# Antibody Fv variants against a CheY-like response regulator

The target was an Alphaproteobacteria response regulator with CheY-like receiver, AAA-type ATPase and DNA-binding domains.

Target sequence, possibly a single domain: MSDGVVLIVEDETMILLDLESALEEAGFQVVGVRNAAEALAAFDPDPTRFKAVLTDIRLGPGQSGWEIARHLRRSNSTIPVVYMSGDSAVHWGAEGVPNSIMITKPFFLPQIITAVSQLLNARQAPETHI

Starting Fv, with heavy and light chains each numbered sequentially: VH: QVQLVQSGAEVKKPGSSVKVSCKASGYRFSRRATHWVRQAPGQGLEWMGEILPILDTIDYNQRFKGRVTITADESTSTAYMELSSLRSEDTAVYYCARSLGTMQPIFDIWGQGTLVTVSS VL: DIVMTQTPLSLSVTPGQPASISCRSSQSLLDGDGNSILHWYLQKPGQSPQLLIYEASNRFSGVPDRFSGSGSGTDFTLKISRVEAEDVGVYYCMQGLESPYTFGQGTKLEIK

Co-folded model of the target and the binder:
């Protein structure tokens, strides 16, 4: 049984490595990328390969996590999305894709694992809860 | 223990092929890109290509187009590099190296190197 | 291809003295996020290369703090604050921004 692949988008290499390690220890396969261009290059050839995305909102110049998530949802309309944010929490209501989770920085790695797991369980459940 | 162990030295004739193996242990092989880098005697380092099994992707340095084939066997955690139509200037030590994280081309673990000598 | 140029190509240093190695790229190594995708390796005699510094200034695990990296864009420097006998070998910079990834020519460090 495969746990599927979680796409991680994080521009700071040390944070990215910590996230990869934590999700792997929790049993996920992961692909870690640093920016929007890498994220789309990993995702677009096979959108069904990924079962969730975990993205920082601020990724420097170029596309933000908001735009990445919207792009991914065009090809995989129900893909679970977890946003990580230091300073964009106020915009989540307007910019976030439906049924997503936002985690504010600084965070504990178990919060990330819980958020990903929660969205995956909701996607598979025969009924939706709030 | 994380390590990359390569196949032994080879002596080849011009026009032939060589296939170097790189066996990984101590980590999830399929999640990390494996790169191939060569070093001719007394020369610097030259990147040849990479494979990332989890995404089924391969990238080659175009300088070697048509002559290099990189493959991986996930069941044995082994990457392979095959170089065909060998010439004397292909005499070099061939290294495999592991990416830091999934695909960042930052090489944190290197194999011991495989000397390939091409002589007529 | 991005060309990486190192200076000097050879360096002799009295033990305990500092050393400085320069690396220049033919084009900017800044990614879209403003990170400089420049890495430093040391190849000790008879050994495989080993990672020292990644992304211009981040010291890899286990690398002594006498090694430091600086620079951005096209100009980078590796410094060794006090050279020790174990630091001999060839130092390479490498750009990881775009394929094909390319190395500098190397800087051989020797002890006087």
């Amino acid at each position: 049984m495969s746990d599927g692949v979680v796409l991680i988008v994080e521009d700071e290499t040390m944070i990215l490595l910590d996230l990869e390690s934590a999700l792997e220890e929790a049993g996920f396969q992961v692909v870690g990328v640093r920016n929007a261009a890498e994220a789309l290059a990993a995702f677009d050839p096979d959108p069904t390969r990924f079962k969730a995305v975990l993205t920082d909102i601020r990724l420097g110049p170029g596309q933000s996590g908001w735009e990445i998530a919207r792009h991914l949802r065009r090809s995989n309309s129900t893909i679970p999305v977890v946003y990580m944010s230091g300073d964009s929490a106020v915009h989540w209501g307007a910019e976030g894709v439906p049924n997503s989770i936002m985690i504010t920085k600084p965070f504990f790695l178990p919060q990330i694992i819980t958020a990903v797991s929660q969205l995956l369980n909701a996607r598979q459940a025969p009924e939706t809860h709030i | 223990q994380v390590q990359l162990v390569q196949s032994g030295a080879e002596v080849k004739k011009p026009g032939s092929s060589v296939k170097v193996s790189c066996k990984a242990s101590g980590y999830r092989f399929s999640r990390r890109a494996t790169h191939w880098v060569r070093q001719a005697p007394g020369q610097g380092l030259e990147w040849m290509g990479e494979i990332l099994p989890i995404l089924d992707t391969i990238d080659y340095n175009q300088r070697f187009k048509g002559r290099v084939t990189i493959t991986a066997d996930e069941s044995t955690s082994t990457a392979y590099m095959e170089l065909s139509s060998l010439r004397s200037e292909d005499t070099a030590v061939y290294y495999c190296a592991r990416s830091l994280g999934t695909m960042q081309p930052i090489f944190d673990i290197w194999g011991q190197g495989t000397l390939v000598t091409v002589s007529s | 291809d991005i060309v990486m140029t190192q200076t000097p190509l050879s360096l002799s240093v009295t033990p305990g003295q500092p050393a400085s190695i320069s690396c220049r790229s033919s084009q900017s190594l800044l990614d879209g996020d403003g990170n400089s995708i420049l890495h430093w390796y040391l190849q000790k005699p008879g050994q495989s290369p080993q990672l020292l510094i990644y992304e211009a200034s981040n010291r890899f695990s286990g690398v002594p703090d006498r090694f430091s990296g600086s620079g951005s864009g096209t100009d980078f420097t590796l410094k060794i604050s006090r050279v020790e006998a174990e630091d001999v070998g060839v130092y390479y910079c490498m750009q990881g921004l775009e394929s094909p990834y390319t190395f500098g020519q190397g800087t051989k460090l020797e002890i006087k």

All structures and binding outcomes here were computed, and none was measured.

## Heavy CDR loops and light CDR-L1

Trial 1 combined heavy T102W with light D33R, and in prediction the mutant looked like a large step backward. Heavy Thr102 had hydrogen-bonded to target Glu20 and the Gly32 backbone while resting against Val31. Tryptophan probably could not fit there, but the variant had no reliable pose in which to examine either swap. The starting Fv remained the working design.

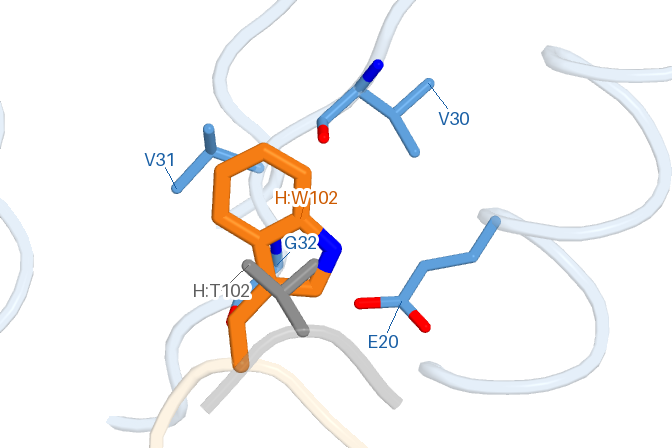
Heavy T102W laid onto the earlier pose, with the old side chain gray, the new one orange, and target Glu20, Val30, Val31 and Gly32 blue. These views use one predicted model apiece and draw its polar contacts as dashes; the text follows the consensus of the predictions, so the two can differ.

With heavy R31Y, heavy M103Y and light D33M, trial 2 was predicted to bind more avidly. Heavy position 31 traded salt bridges to target Glu20 and Glu24 for packing against Val5 and Gln29, and heavy Tyr103 reached target Glu38. Light Met33 lay against target Asp11 and Gly60, removing a close pairing of negative charges. Either the packing or the relieved repulsion could have helped, and all three swaps were kept.

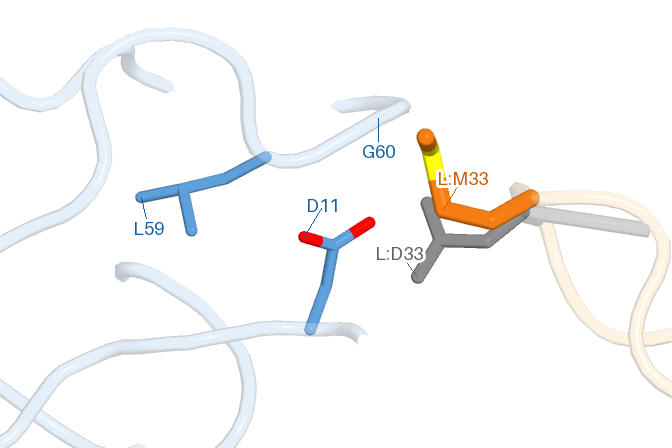
Light D33M beside target Asp11, Leu59 and Gly60, with the old binder laid onto the new pose.

The trial 3 variant, light G32D plus light M33N, was predicted to be affinity-enhancing. Where methionine had only packed, light Asn33 hydrogen-bonded to both the side chain and backbone of target Asp11 and leaned on Glu12. Light Asn35 also gained a hydrogen bond to target Glu12. Light position 32 only grazed target Pro61 before and after, so the amide seemed the likelier contributor. Both swaps entered the working design.

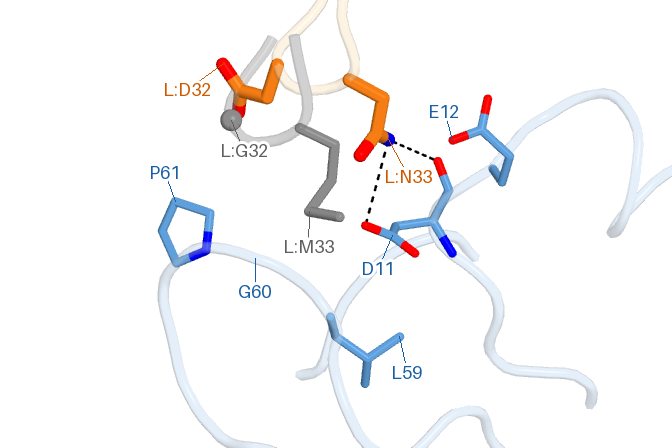
Light M33N and G32D near target Asp11, Glu12, Gly60 and Pro61.

For trial 4, heavy L100M with light N33K, the computed call was that binding stayed about flat. Light Lys33 replaced the hydrogen bonds to target Asp11 with a salt bridge, and light Asn35 lost its bond to target Glu12. Heavy Met100 gave up leucine's contact with target Leu17, while heavy Tyr103 gained hydrogen bonds to target Arg34. Gains and losses apparently balanced, and neither swap was kept.

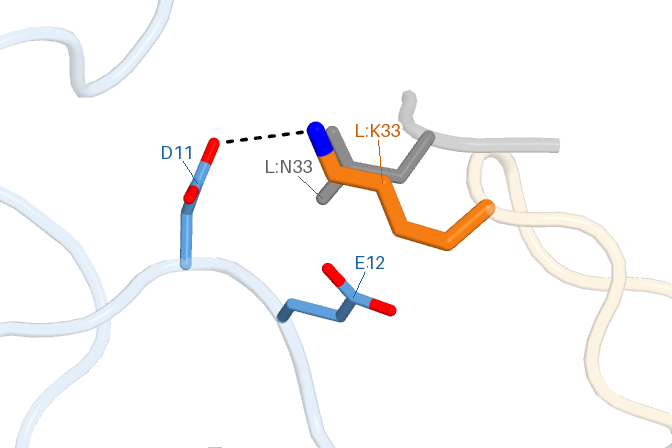
Light N33K next to target Asp11 and Glu12.

## CDR-H1 and the CDR-L2 region

In trial 5, heavy Y31I and light Y54F had the predicted consequence of weakened binding. Heavy Tyr31 had covered target Val5, Gln29 and Val31, whereas isoleucine met target Glu24 in a shifted pose. Light Phe54, a framework residue, spread from target Met14 onto Thr13 and Leu17 as well. That wider contact may not have repaid the loss of an aromatic ring over the target's strands. Both swaps were dropped.

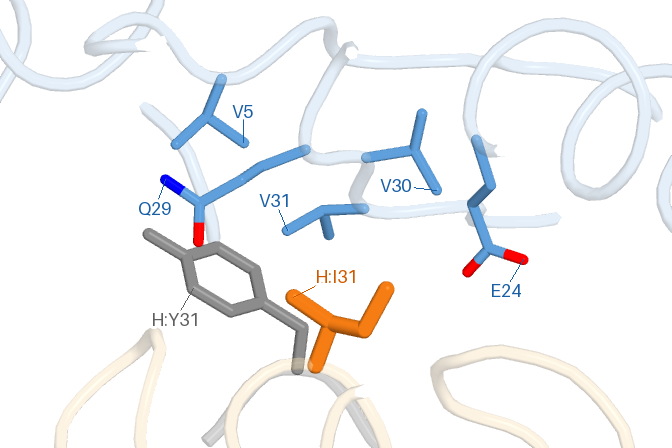
Heavy Y31I with target Val5, Glu24, Gln29 and Val31.

Trial 6 paired light E55S with light N58L, and the modelled mutant looked like a major setback. Light Glu55 had hydrogen-bonded to target Thr13, and light Asn58 had rested on neighboring target Met14. Serine may have been too short to reach that helix, although the variant could not be placed with confidence. The working design stood.

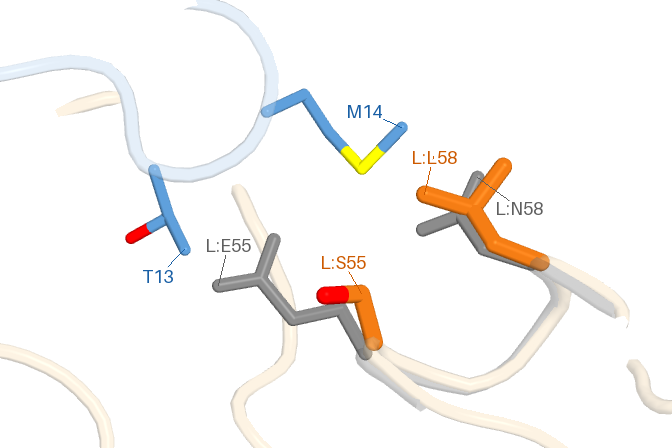
Light E55S and N58L laid onto the earlier pose by target Thr13 and Met14.

With heavy R28Y, heavy R32H and light Y54N, trial 7 was expected to bind far less avidly. The original residues had contacted target Gln29, Glu24 and Met14, respectively. Histidine, shorter and mostly neutral, was unlikely to keep the salt bridge from heavy Arg32 to target Glu24. No dependable pose emerged to support that reading, and none of the swaps was retained.

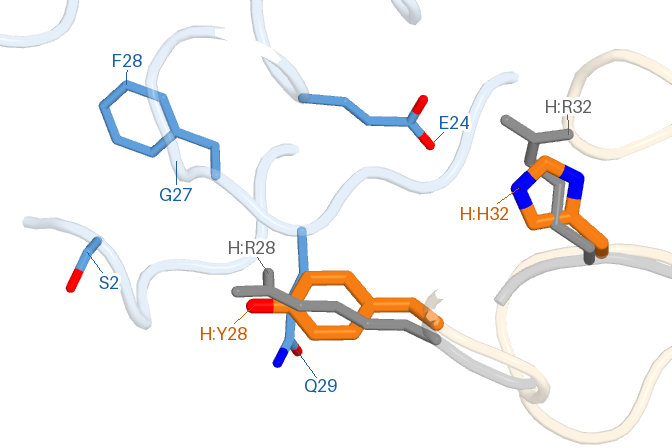
Heavy R28Y and R32H laid onto the earlier pose near target Glu24, Phe28 and Gln29.

## CDR-H3 and its neighboring loops

The trial 8 variant, heavy L100M plus light N33T, was predicted to be strongly affinity-lowering. It replaced the residues contacting target Leu17, Asp11 and Glu12, and yielded no trustworthy pose. Since trial 4 had tolerated the same heavy swap, the difference lay in threonine versus lysine at light position 33. Short, branched threonine perhaps reproduced neither asparagine's hydrogen bonds nor lysine's salt bridge. The variant was set aside.

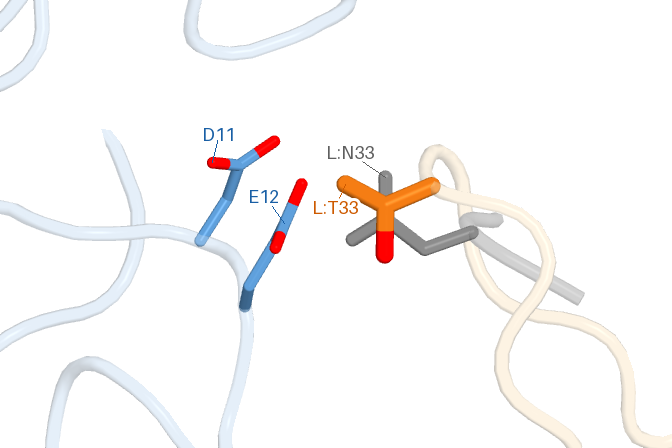
Light N33T with target Asp11 and Glu12.

For trial 9, heavy Y31R, heavy G101I and light I37A, the computed call was that binding fell sharply. Heavy Gly101 had sat just within reach of target Leu17 and Glu20, so isoleucine may have crowded the site or distorted the loop. The ring of heavy Tyr31 was also gone, while light Ile37 had made no lasting target contact. With the pose uncertain, the cause stayed open, and the working design was unchanged.

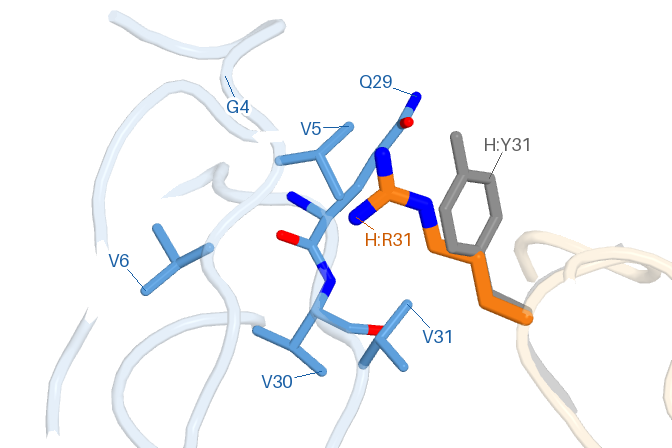
Heavy Y31R laid onto the earlier pose over target Val5, Gln29 and Val31.

In trial 10, heavy Y103G and heavy I106A had the predicted consequence of roughly preserved binding. Glycine gave up tyrosine's hydrogen bond and packing with target Glu38, and heavy position 106 had no persistent contact either way. Among other shifts, heavy Gln104 gained a hydrogen bond to target Arg34, and heavy Arg32 lost its salt bridge. The tyrosine thus appeared dispensable, though neither swap was adopted.

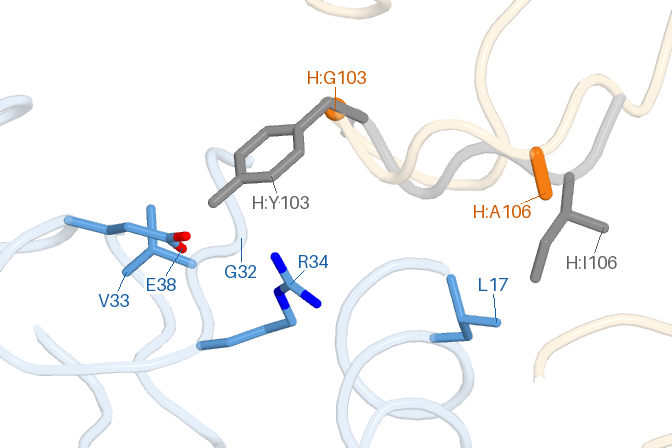
Heavy Y103G and I106A with target Leu17, Arg34 and Glu38.

Trial 11 joined heavy R28Y to heavy I54W, and in prediction the mutant looked much worse. Heavy position 28 still lay on target Gln29. Heavy Trp54 kept isoleucine's contacts with target Val31 and Arg49 and added Ala42 and Phe50. However, heavy Leu55 left target Val31, and heavy Thr102 lost its hydrogen bonds to target Glu20. The larger ring may have gained local packing by displacing more valuable contacts. Both swaps were discarded.

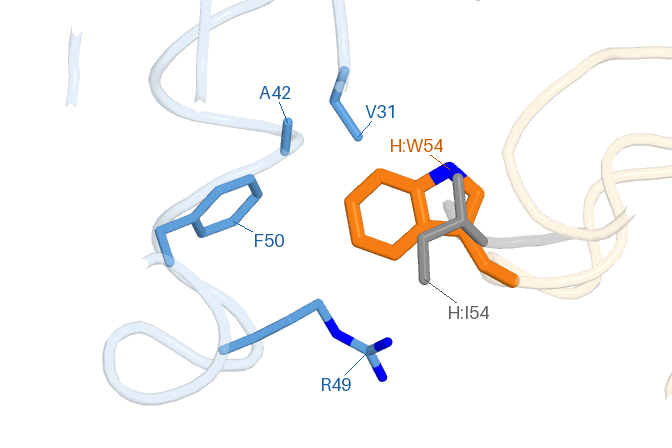
Heavy I54W among target Val31, Ala42, Arg49 and Phe50.

## The light-chain contacts and the CDR-H3 tip

With light N33D and light N58S, trial 12 was expected to bind less avidly. Light Asp33 resembled asparagine in shape but lacked its side-chain hydrogen-bond donor and put a negative charge beside target Asp11. Light Ser58 only brushed target Met14, and heavy Thr102 lost a hydrogen bond to target Glu20. Repulsion was a plausible cause, consistent with trial 2. Neither swap went forward.

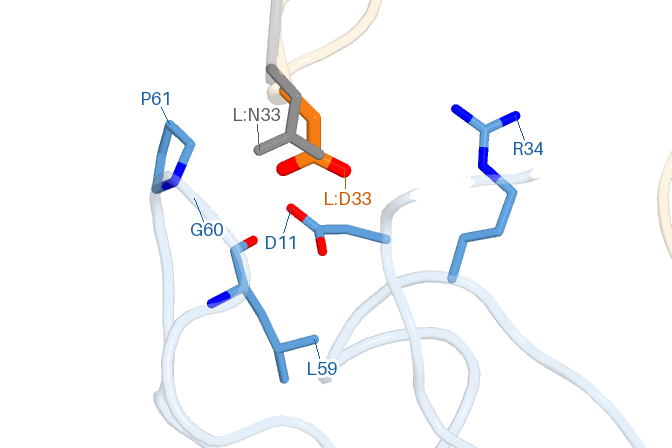
Light N33D near target Asp11, Arg34 and Gly60, with the old binder laid onto the new pose.

The trial 13 variant, heavy T102N plus light Y54V, was predicted to lower affinity greatly. Heavy Asn102 retained only a faint contact with target Gly32, losing threonine's hydrogen bonds and its packing on Val31. Light Val54 still met target Met14. This pointed toward the heavy swap and suggested that polarity alone was insufficient there. The working design stayed as it was.

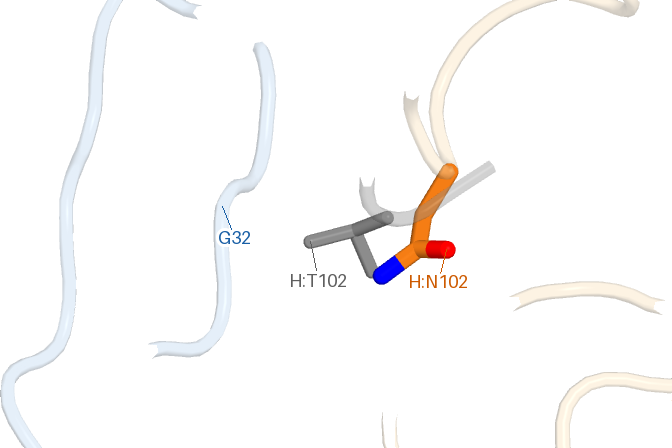
Heavy T102N by target Gly32, with the old binder laid onto the new pose.

For trial 14, heavy T102E with heavy Q104Y, the computed call was that binding dropped steeply. In the previous arrangement, glutamate would have brought a like charge toward target Glu20, and tyrosine would have added bulk where heavy Gln104 touched target Thr13. Both explanations remained inferences, since no convincing pose was found. The swaps were dropped.

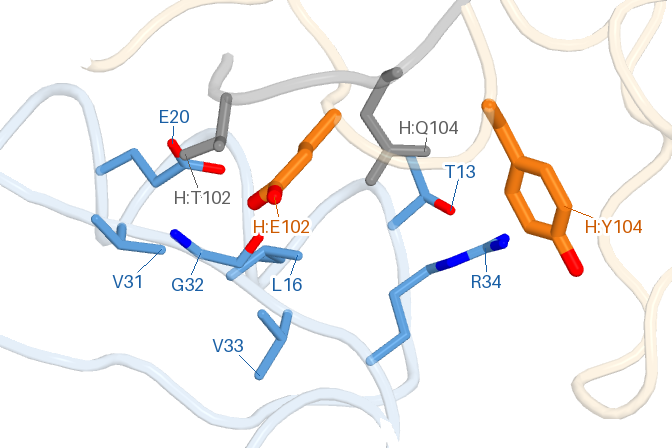
Heavy T102E and Q104Y laid onto the earlier pose near target Thr13, Glu20, Gly32 and Arg34.

In trial 15, light D32I and light E55L had the predicted consequence of greatly weakened binding. Light Asp32 had only skimmed target Pro61, whereas light Glu55 had made a hydrogen bond to target Thr13 that leucine's side chain could not supply. Together with trial 6, this implicated the glutamate, although neither trial isolated it or gave a reliable pose. Neither swap was kept.

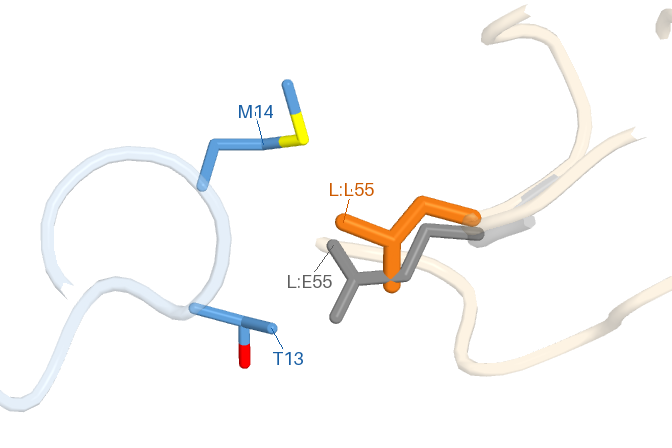
Light E55L laid onto the earlier pose beside target Thr13 and Met14.

Trial 16 combined heavy Y103D with light Y54I, and the modelled mutant looked like an improvement. Heavy Asp103 lost tyrosine's hold on target Glu38 and made no stable contact in its place. Light Ile54 only grazed target Met14, where tyrosine had packed. The contacts did not explain the gain. Both swaps entered the working design.

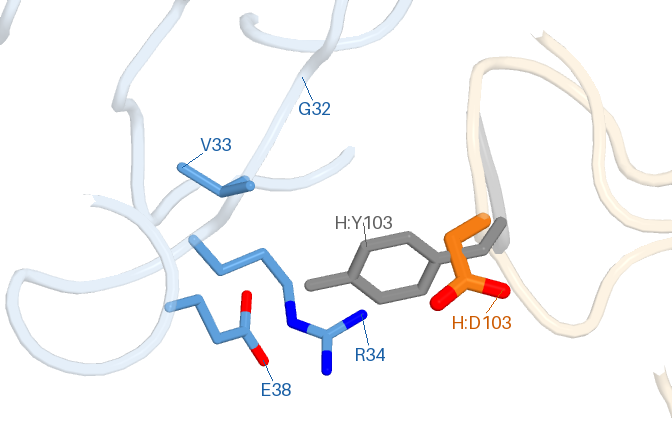
Heavy Y103D with target Gly32, Val33, Arg34 and Glu38.

## The whole interface

The trial 16 design was the best overall and was predicted to bind far better than the start. It differed from the start by heavy R31Y and M103D and light G32D, D33N and Y54I.

Final sequence: VH: QVQLVQSGAEVKKPGSSVKVSCKASGYRFSYRATHWVRQAPGQGLEWMGEILPILDTIDYNQRFKGRVTITADESTSTAYMELSSLRSEDTAVYYCARSLGTDQPIFDIWGQGTLVTVSS VL: DIVMTQTPLSLSVTPGQPASISCRSSQSLLDDNGNSILHWYLQKPGQSPQLLIIEASNRFSGVPDRFSGSGSGTDFTLKISRVEAEDVGVYYCMQGLESPYTFGQGTKLEIK

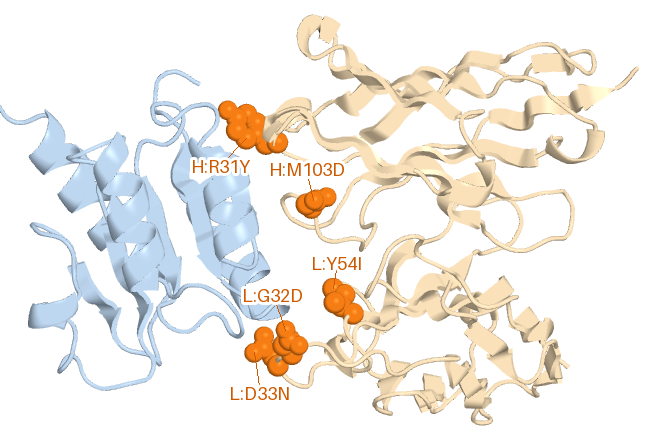
The final complex, with the target pale blue, the binder pale orange, and side chains that differ from the start as orange spheres.

The predictions favored threonine at heavy position 102, small enough to sit against target Val31 while hydrogen-bonding to Glu20 and the Gly32 backbone. Around it, they favored aromatic heavy Tyr31 over the target's strands, with moderately sized hydrophobic heavy Ile54 and Leu55 nearby. On the light chain, they favored a hydrogen-bond donor, Asn33, facing acidic target Asp11 and Glu12, and a long acceptor, Glu55, reaching target Thr13. Lysine was tolerated at light position 33, and neither heavy 103 nor light 54 needed an aromatic ring.

The predictions disfavored variants with tryptophan, asparagine or glutamate at heavy 102, tryptophan at heavy 54, aspartate or threonine at light 33, and serine or leucine at light 55. Because every trial combined swaps, these preferences were inferred across variants. Overall, they favored keeping the hydrogen bonds to target Asp11, Thr13 and Glu20 over adding bulk for more contact.